# Designing a minibinder for a Bacteroidota nucleotidyltransferase domain

The chemical problem at this site is how to cover an exposed greasy patch while satisfying the polar groups around it. One target helix presents a proline, a valine and a tryptophan, with two glycines leaving a low stretch between them. Acidic side chains line the patch, and a strand and an arginine lie alongside.

The target was a polymerase beta nucleotidyltransferase domain-containing protein from Bacteroidota, possibly a single domain of it: MKYGYPKDKSLKSLFLQVKIKAMLHNDIQKFLPDIKILLMRHKIKEAYVFGSAITRDFTDTSDIDLIVNLQDNIDPVEAGGHLWDLQEELEDLFKRHIDLITERSLKNPYFIEEINRTKVRIYG

The starting binder had three helices and 68 residues: MREEERRRMAEIKEELKRLRERARELGSPEIRELFRELRDSGENPANPRNLEEAERYEREIEAIVRRR

Predicted structure:
Amino acid sequence: MKYGYPKDKSLKSLFLQVKIKAMLHNDIQKFLPDIKILLMRHKIKEAYVFGSAITRDFTDTSDIDLIVNLQDNIDPVEAGGHLWDLQEELEDLFKRHIDLITERSLKNPYFIEEINRTKVRIYG
Amino acid sequence: MREEERRRMAEIKEELKRLRERARELGSPEIRELFRELRDSGENPANPRNLEEAERYEREIEAIVRRR
């Protein structure tokens, strides 16, 4: 009971904010408002950070690994355009390579399990 | 050998950016169908996983964009 998230939505939101601050490198945290605007513009349902950005190994030259899932029922051609444009806009924002992937593109079950264990939600 | 692959990947990624702009301007049925297929497979041409994928994306998009 005291080890889980509180049921009150206000308290759950505060716990998530504390977790984000504790786990996500500050260089990424400072761009979260801009990232959220881009994600909303491109009809993203949810997004996560994984990889070195949530570890002590993150450096000025590290890629930033993101998983994004599009909202349901988006026209397929529109969806492809959103992902392509989002990739370029995020790279422009951070001035470094962004490894932007979708859950649909993941095929290796061991990689999927590791990502799901370690990823940090930033949107949705 | 690894350095050559990395250099070639970077070259293809730059060409893919140019092809994307041309594809956006065309808006042709063929471009729409290609993007549909990529969406269904979960692929994103802006982020190829390896050299073989990058080369495939370049060929497929270029073939449509160069068609008059």

All structures and effects described here came from computation, and none was measured at the bench. Each mutant was compared with the template, meaning the best design up to that point. Residues numbered 70 or higher belong to the target, and lower numbers to the binder.

## Mutant 1: position 47

The edit was asparagine 47 to glutamate, in the binder loop after helix 2. Asn47 lay against the target's Gln87 and hydrogen-bonded to Asp99 and the backbone of Leu100. Predicted binding was reduced, and the complex could not be modelled reliably. Glutamate cannot donate hydrogen bonds as an amide does, and its charge was probably unwelcome beside Asp99.

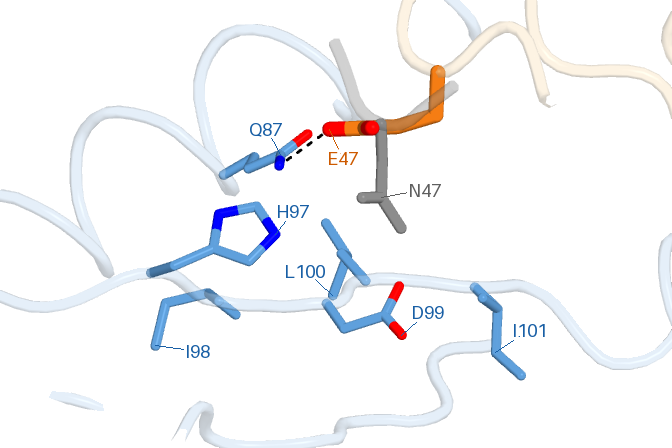
Asparagine 47 to glutamate near Gln87, Asp99 and Leu100, with the old side chain gray, the new one orange and target residues blue. These views use one predicted model apiece and draw its polar contacts as dashes; only those that persist from model to model count as bonds in the text.

## Mutant 2: positions 13, 36 and 40

This mutant combined lysine 13 to leucine in helix 1 with arginine 36 to tyrosine and aspartate 40 to glycine in helix 2. Arg36 rested on the target's Pro76, while Lys13 only grazed His97 and Asp40 grazed Arg104. It underperformed badly in silico, leaving its placement uncertain. Lost positive charge or a helix loosened by glycine could have contributed, but the edits could not be separated.

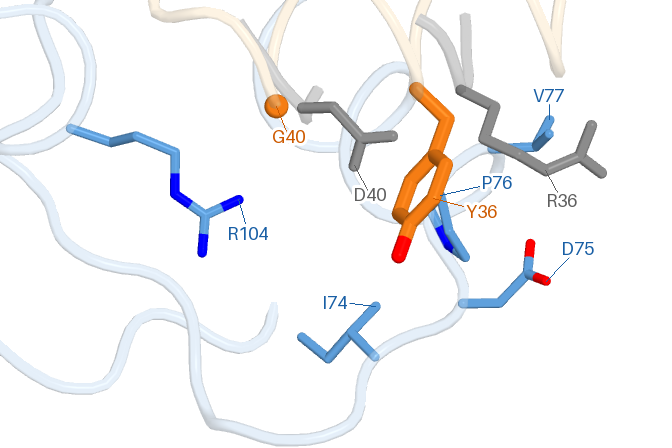
Arginine 36 to tyrosine and aspartate 40 to glycine, overlaid on the template's pose near Pro76 and Arg104.

## Mutant 3: positions 14, 20 and 32

The edits were glutamate 14 to alanine, arginine 20 to asparagine and arginine 32 to leucine. Glu14 had no consistent target contact. Arg20, in helix 1, touched Trp84 and formed a salt bridge with Asp85; Arg32, in helix 2, touched Val77 and paired with Asp75. The mutant was expected to be a much weaker binder, with no dependable pose. Removing two salt bridges together was a plausible cause.

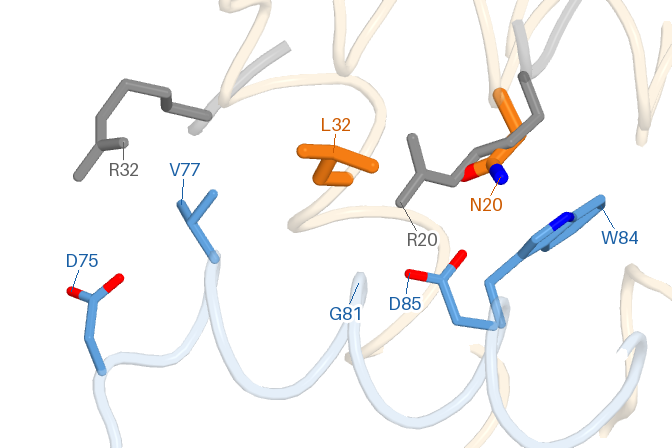
Arginine 20 to asparagine and arginine 32 to leucine, with Asp75, Val77, Trp84 and Asp85.

## Mutant 4: position 46

Alanine 46 to leucine enlarged a loop residue that sat against the target's Trp84 and Gln87. Predicted binding was reduced, and no convincing complex emerged. The loop probably approached the target helix too closely to accommodate leucine comfortably.

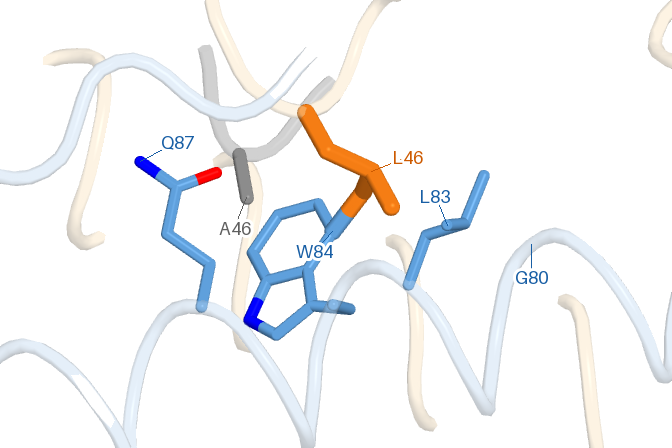
Alanine 46 to leucine beside Trp84 and Gln87.

## Mutant 5: position 39

Arginine 39 to tryptophan changed a helix 2 residue that contacted the target's Pro76 and shared a backbone hydrogen bond with Arg104, although their positive charges lay close together. Predicted binding was essentially unchanged. Trp39 kept the hydrogen bond and lay against Leu70, Ala79 and Arg104. New packing and relief from repulsion may have offset the lost Pro76 contact. The template stayed as it was.

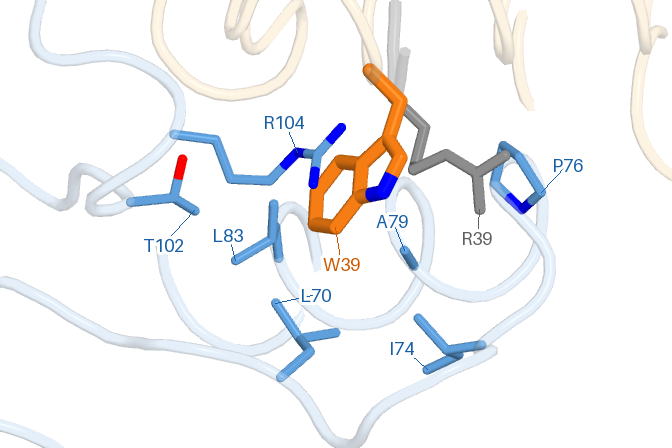
Arginine 39 to tryptophan among Leu70, Pro76, Ala79 and Arg104.

## Mutant 6: position 36

Here the only edit was arginine 36 to methionine, at the residue resting on the target's Pro76. The mutant underperformed in silico and had no trustworthy pose. Methionine is also long and flexible, so packing alone did not explain this. The positive charge may have mattered near such an acidic surface.

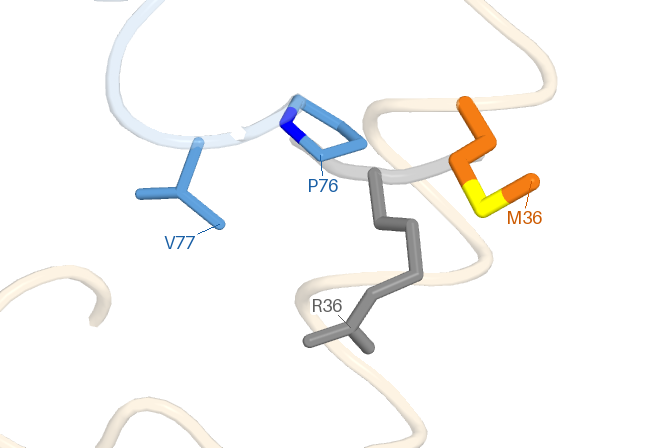
Arginine 36 to methionine next to Pro76 and Val77.

## Mutant 7: positions 20, 24 and 36

Arginine 20 to lysine, arginine 24 to proline and arginine 36 to lysine came together. Both Arg20 and Arg24 reached from helix 1 to the target's Asp85, with Arg20 also touching Trp84; Arg36 touched Pro76.

Predicted binding stayed about level, and the edits were not kept. Lys20 retained the old contacts and added a salt bridge to Glu88, Lys36 still met Pro76, and the binder's Arg39 settled against Arg104. Pro24 made no lasting contact. The lysines apparently stood in for arginine, and the new contacts may have masked a cost from proline.

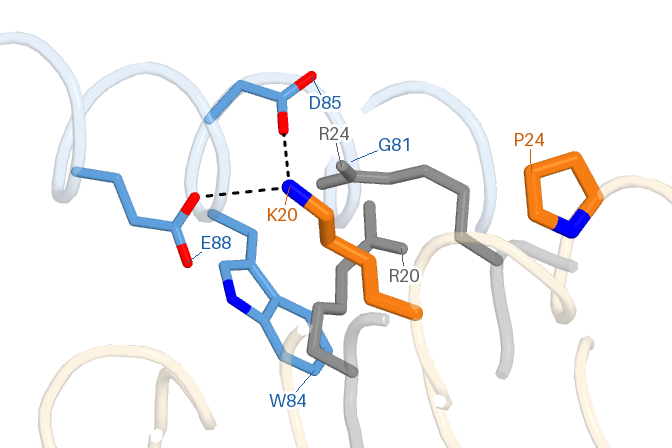
Arginine 20 to lysine and arginine 24 to proline, facing Trp84, Asp85 and Glu88.

## Mutant 8: position 47

Asparagine 47 to tyrosine put an aromatic ring in place of the amide that met the target's Gln87, Asp99 and Leu100. Predicted binding was sharply reduced, and the binder could not be placed with confidence. Like glutamate, tyrosine probably could not reproduce the short amide's hydrogen bonds, and its bulk may have added crowding.

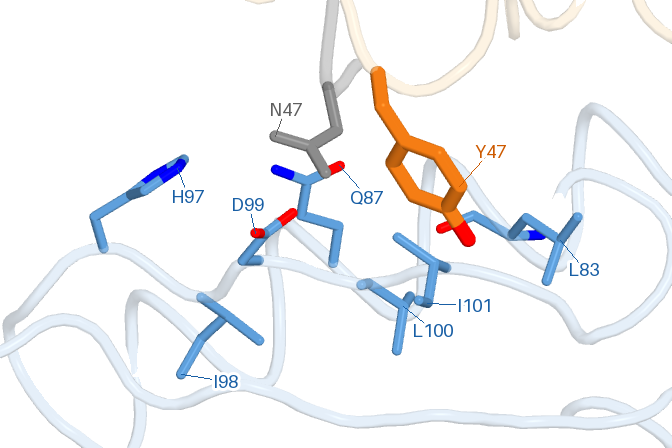
Asparagine 47 to tyrosine near Gln87, Asp99 and Leu100.

## Mutant 9: position 45

The edit was proline 45 to lysine, at a loop residue lying on the target's Trp84. The mutant performed about like the template in silico and was not carried forward. Lys45 had no regular partner, and Ala46 lost touch with Gln87. Meanwhile the binder's Lys13 paired with Glu91, Leu38 met Gly80, and Glu21 came near the like-charged Asp85. These gains and losses seemingly cancelled.

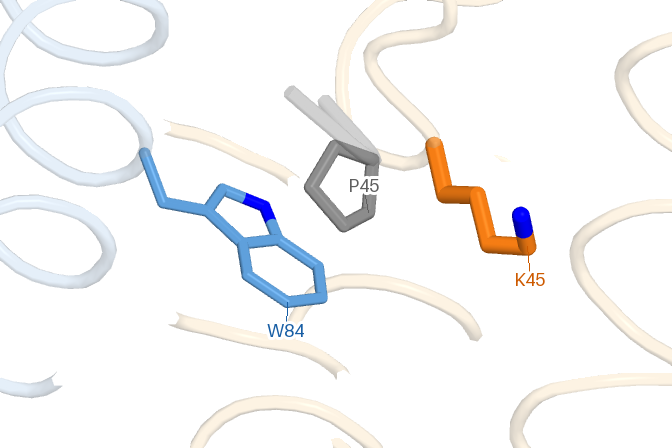
Proline 45 to lysine beside Trp84.

## Mutant 10: positions 17, 35 and 39

This mutant carried lysine 17 to phenylalanine, phenylalanine 35 to valine and arginine 39 to glutamate. Lys17, in helix 1, brushed the target's Glu88. From helix 2, Phe35 spanned Val77, Gly80 and Trp84, and Arg39 contacted Pro76 and Arg104. A far weaker binder was expected, and its position was unresolved. Valine probably could not fill the space over Gly80, though either charge change might also have been costly.

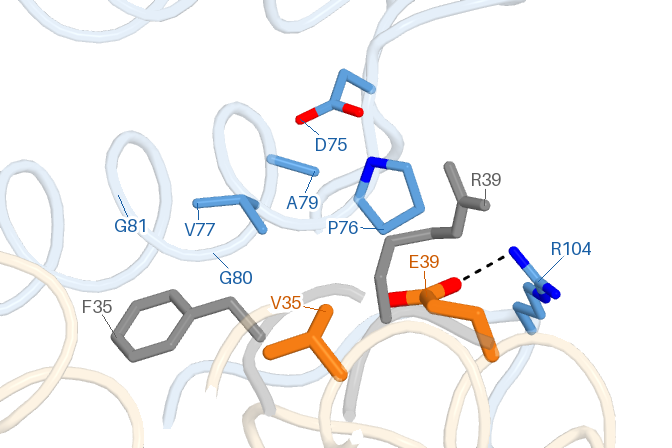
Phenylalanine 35 to valine and arginine 39 to glutamate, with Pro76, Val77, Gly80 and Arg104.

## Mutant 11: position 46

Alanine 46 to threonine added a branch and a hydroxyl where a methyl group had met the target's Trp84 and Gln87. The mutant was expected to be a weaker binder and gave no reliable complex. Since both a polar and a nonpolar replacement had now fallen short, size looked like the common problem.

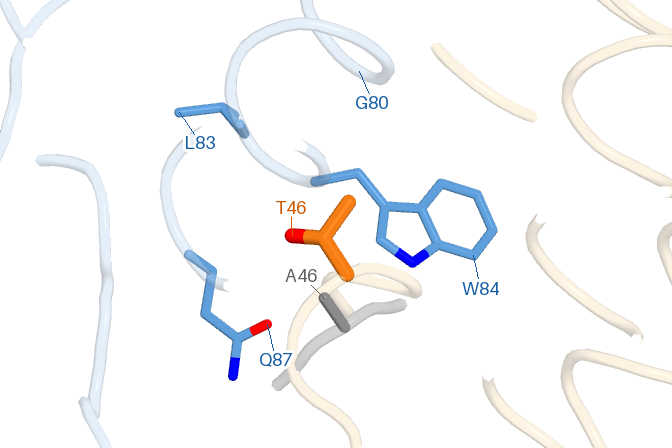
Alanine 46 to threonine near Gly80, Trp84 and Gln87.

## Mutant 12: position 44

Asparagine 44 to alanine trimmed a loop residue that only skimmed the target's Leu83, Trp84, Gln87 and Leu100. Predicted binding was reduced, with the docking left in doubt. Such light contacts hardly explained the loss. Asparagine often stabilizes turns, so it may have helped shape the loop.

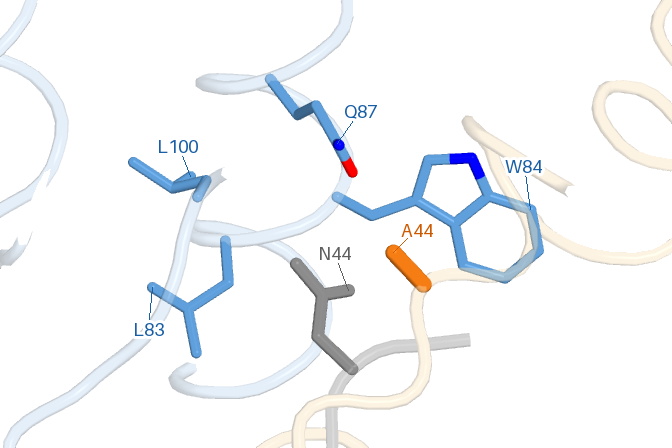
Asparagine 44 to alanine among Leu83, Trp84, Gln87 and Leu100.

## Mutant 13: position 61

Isoleucine 61 to valine removed one carbon from a helix 3 residue that touched the target's Trp84. This mutant underperformed in silico, and no firm pose was found. The shorter side chain may have left a gap against the tryptophan or within the binder's own core.

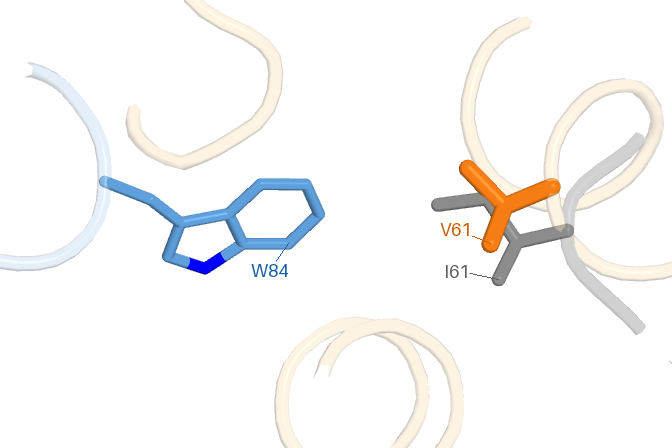
Isoleucine 61 to valine beside Trp84.

## Mutant 14: positions 17, 20 and 46

The edits were lysine 17 to arginine, arginine 20 to histidine and alanine 46 to valine. Lys17 barely reached the target's Glu88, Arg20 contacted Trp84 and Asp85, and Ala46 met Trp84 and Gln87. Predicted binding was greatly improved, and this mutant became the template.

The binder shifted on the target. Arg17 lay on Trp84 and formed salt bridges with Asp85 and Glu88, His20 hydrogen-bonded to the Val77 backbone, and Val46 sat on Gly80 and Trp84. The binder's Arg24 traded Asp85 for Glu78, Ile31 replaced Arg32 against Val77, and Pro45 left Trp84. Arginine's combination of ring packing and charge pairing offered an attractive explanation, but no single edit could be credited.

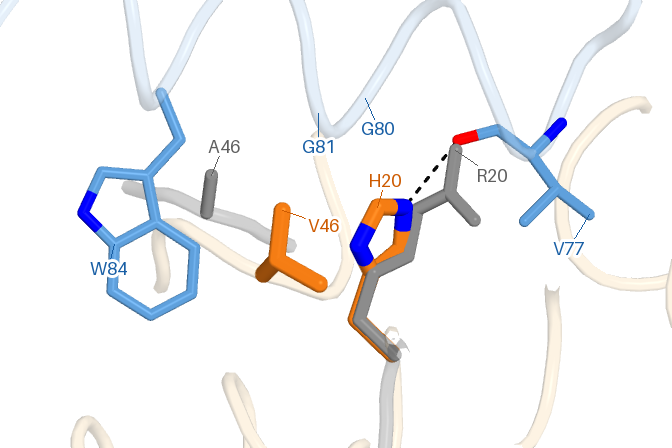
Arginine 20 to histidine and alanine 46 to valine near Val77, Gly80 and Trp84, with the old binder laid onto the new pose.

## Mutant 15: position 13

Lysine 13 to tryptophan altered a helix 1 residue that, in the new template, just grazed the target's Trp84. The mutant underperformed by a wide margin in silico. Trp13 likewise only grazed Trp84, and the binder's Arg39 lost contact with Ala79. These small changes did not account for so large a drop.

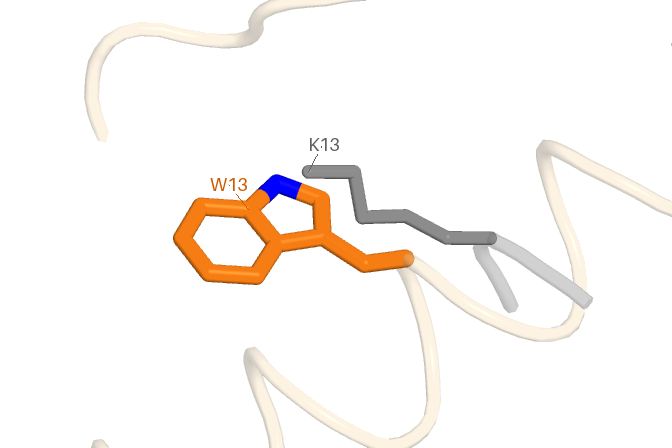
Lysine 13 to tryptophan, with no target residue near enough to be drawn.

## Mutant 16: positions 39, 46 and 47

Arginine 39 to tyrosine was combined with valine 46 to alanine and asparagine 47 to arginine. Arg39 hydrogen-bonded to the target's Ile74 backbone and lay against Pro76, Ala79 and the like-charged Arg104. Val46 covered Gly80 and Trp84, and Asn47 hydrogen-bonded to Gln87. Predicted binding was heavily reduced, without a credible pose. Earlier results made position 47 a suspect, although Tyr39 also gave up arginine's hydrogen-bonding head group.

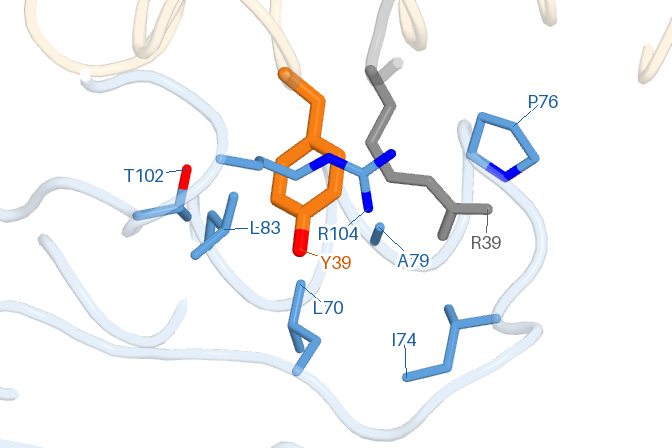
Arginine 39 to tyrosine near Ile74, Pro76, Ala79 and Arg104.

## Mutant 17: positions 17, 40 and 41

The edits were arginine 17 to leucine, aspartate 40 to tyrosine and serine 41 to valine. Arg17 engaged the target's Trp84, Asp85 and Glu88. At the end of helix 2, Asp40 paired with Arg104 and Ser41 shared a backbone hydrogen bond with Lys107. The mutant was expected to be a much weaker binder and could not be docked convincingly. Losing salt bridges on both helices was a likely contributor.

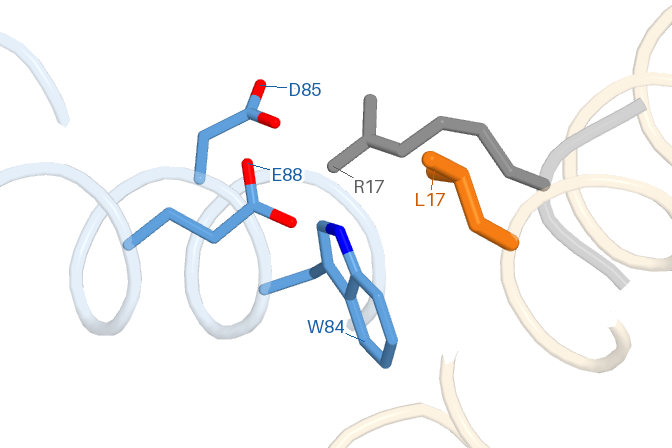
Arginine 17 to leucine opposite Trp84, Asp85 and Glu88.

## Mutant 18: position 46

Valine 46 to alanine, now made alone, shrank the loop residue sitting on the target's Gly80 and Trp84. The mutant strongly outperformed the template in silico and replaced it.

The pose shifted again, returning Ala46 to Trp84 and Gln87. The binder's Arg24 left Glu78 for Asp85 and Gly81, Arg32 took Val77 back from Ile31, and His20 lost its hydrogen bond to Val77. The small methyl group probably let the loop seat better, consistent with the leucine and threonine results. Mutant 14 thus appeared to have gained through Arg17, His20 or both, despite its valine, and mutant 16 to have suffered from its other edits.

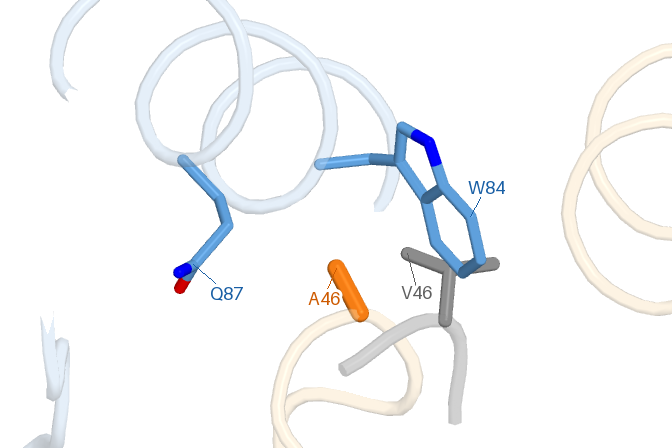
Valine 46 to alanine beside Trp84 and Gln87, with the old binder laid onto the new pose.

## Mutant 19: position 47

Asparagine 47 to glutamate was tried on this template, where Asn47 again touched the target's Gln87 and hydrogen-bonded to Asp99 and the Leu100 backbone. Predicted binding was greatly reduced.

Glu47 touched and hydrogen-bonded to Gln87, but lost both strand partners and lay near the negative Glu91. The binder's His20 gained hydrogen bonds to the Val77 and Gly81 backbones, while Arg24 lost Gly81 and Asp85, and Arg32 lost Val77. Detaching the loop from the strand seemed to unsettle the wider interface.

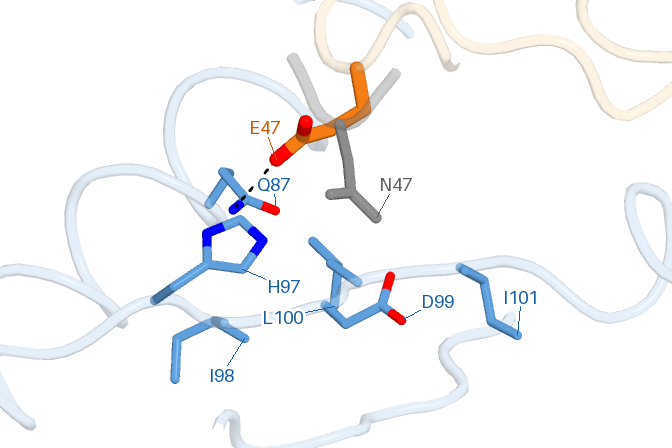
Asparagine 47 to glutamate near Gln87, Asp99 and Leu100 in the later template.

## What the target wants from a binder

Mutant 18 was the best design overall, with a confidently modelled interface and predicted binding far above the start. It retained only lysine 17 to arginine and arginine 20 to histidine: MREEERRRMAEIKEELRRLHERARELGSPEIRELFRELRDSGENPANPRNLEEAERYEREIEAIVRRR

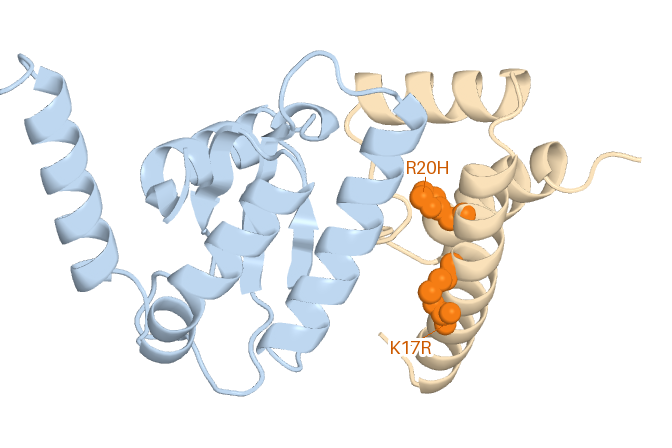
The final complex, with the target pale blue, the binder pale orange and side chains that differ from the start as orange spheres.

The predictions favored surrounding the target's Trp84 with the binder's Arg17, His20, Pro45 and Ala46, while Phe35 covered Pro76, Val77 and Gly80. Positive side chains answered the acidic rim: Arg17 paired with Glu88, Arg24 with Asp85, and Arg32 with Asp75. Arg17 and His20 were supported only as a pair, and positions 24, 32 and 35 were never edited alone. Position 36 appeared to prefer a long, positive side chain over Pro76. Tryptophan at 39 and lysine at 45 were tolerated on the starting design without gain.

The clearest preferences lay in the loop: alanine at 46 for a close fit, and asparagine at 47 to reach the target's Asp99 and Leu100. Asn44, which finally touched Leu83 and hydrogen-bonded to Gln87, was also worth keeping, and the binder's Ser41 and Gly42 added backbone hydrogen bonds with Ser105 and Thr102. The predictions argued against enlarging position 46, putting an acid or bulky group at 47, trimming Asn44 or Ile61, placing tryptophan at 13, and stripping positive charge from the face that meets the acidic rim.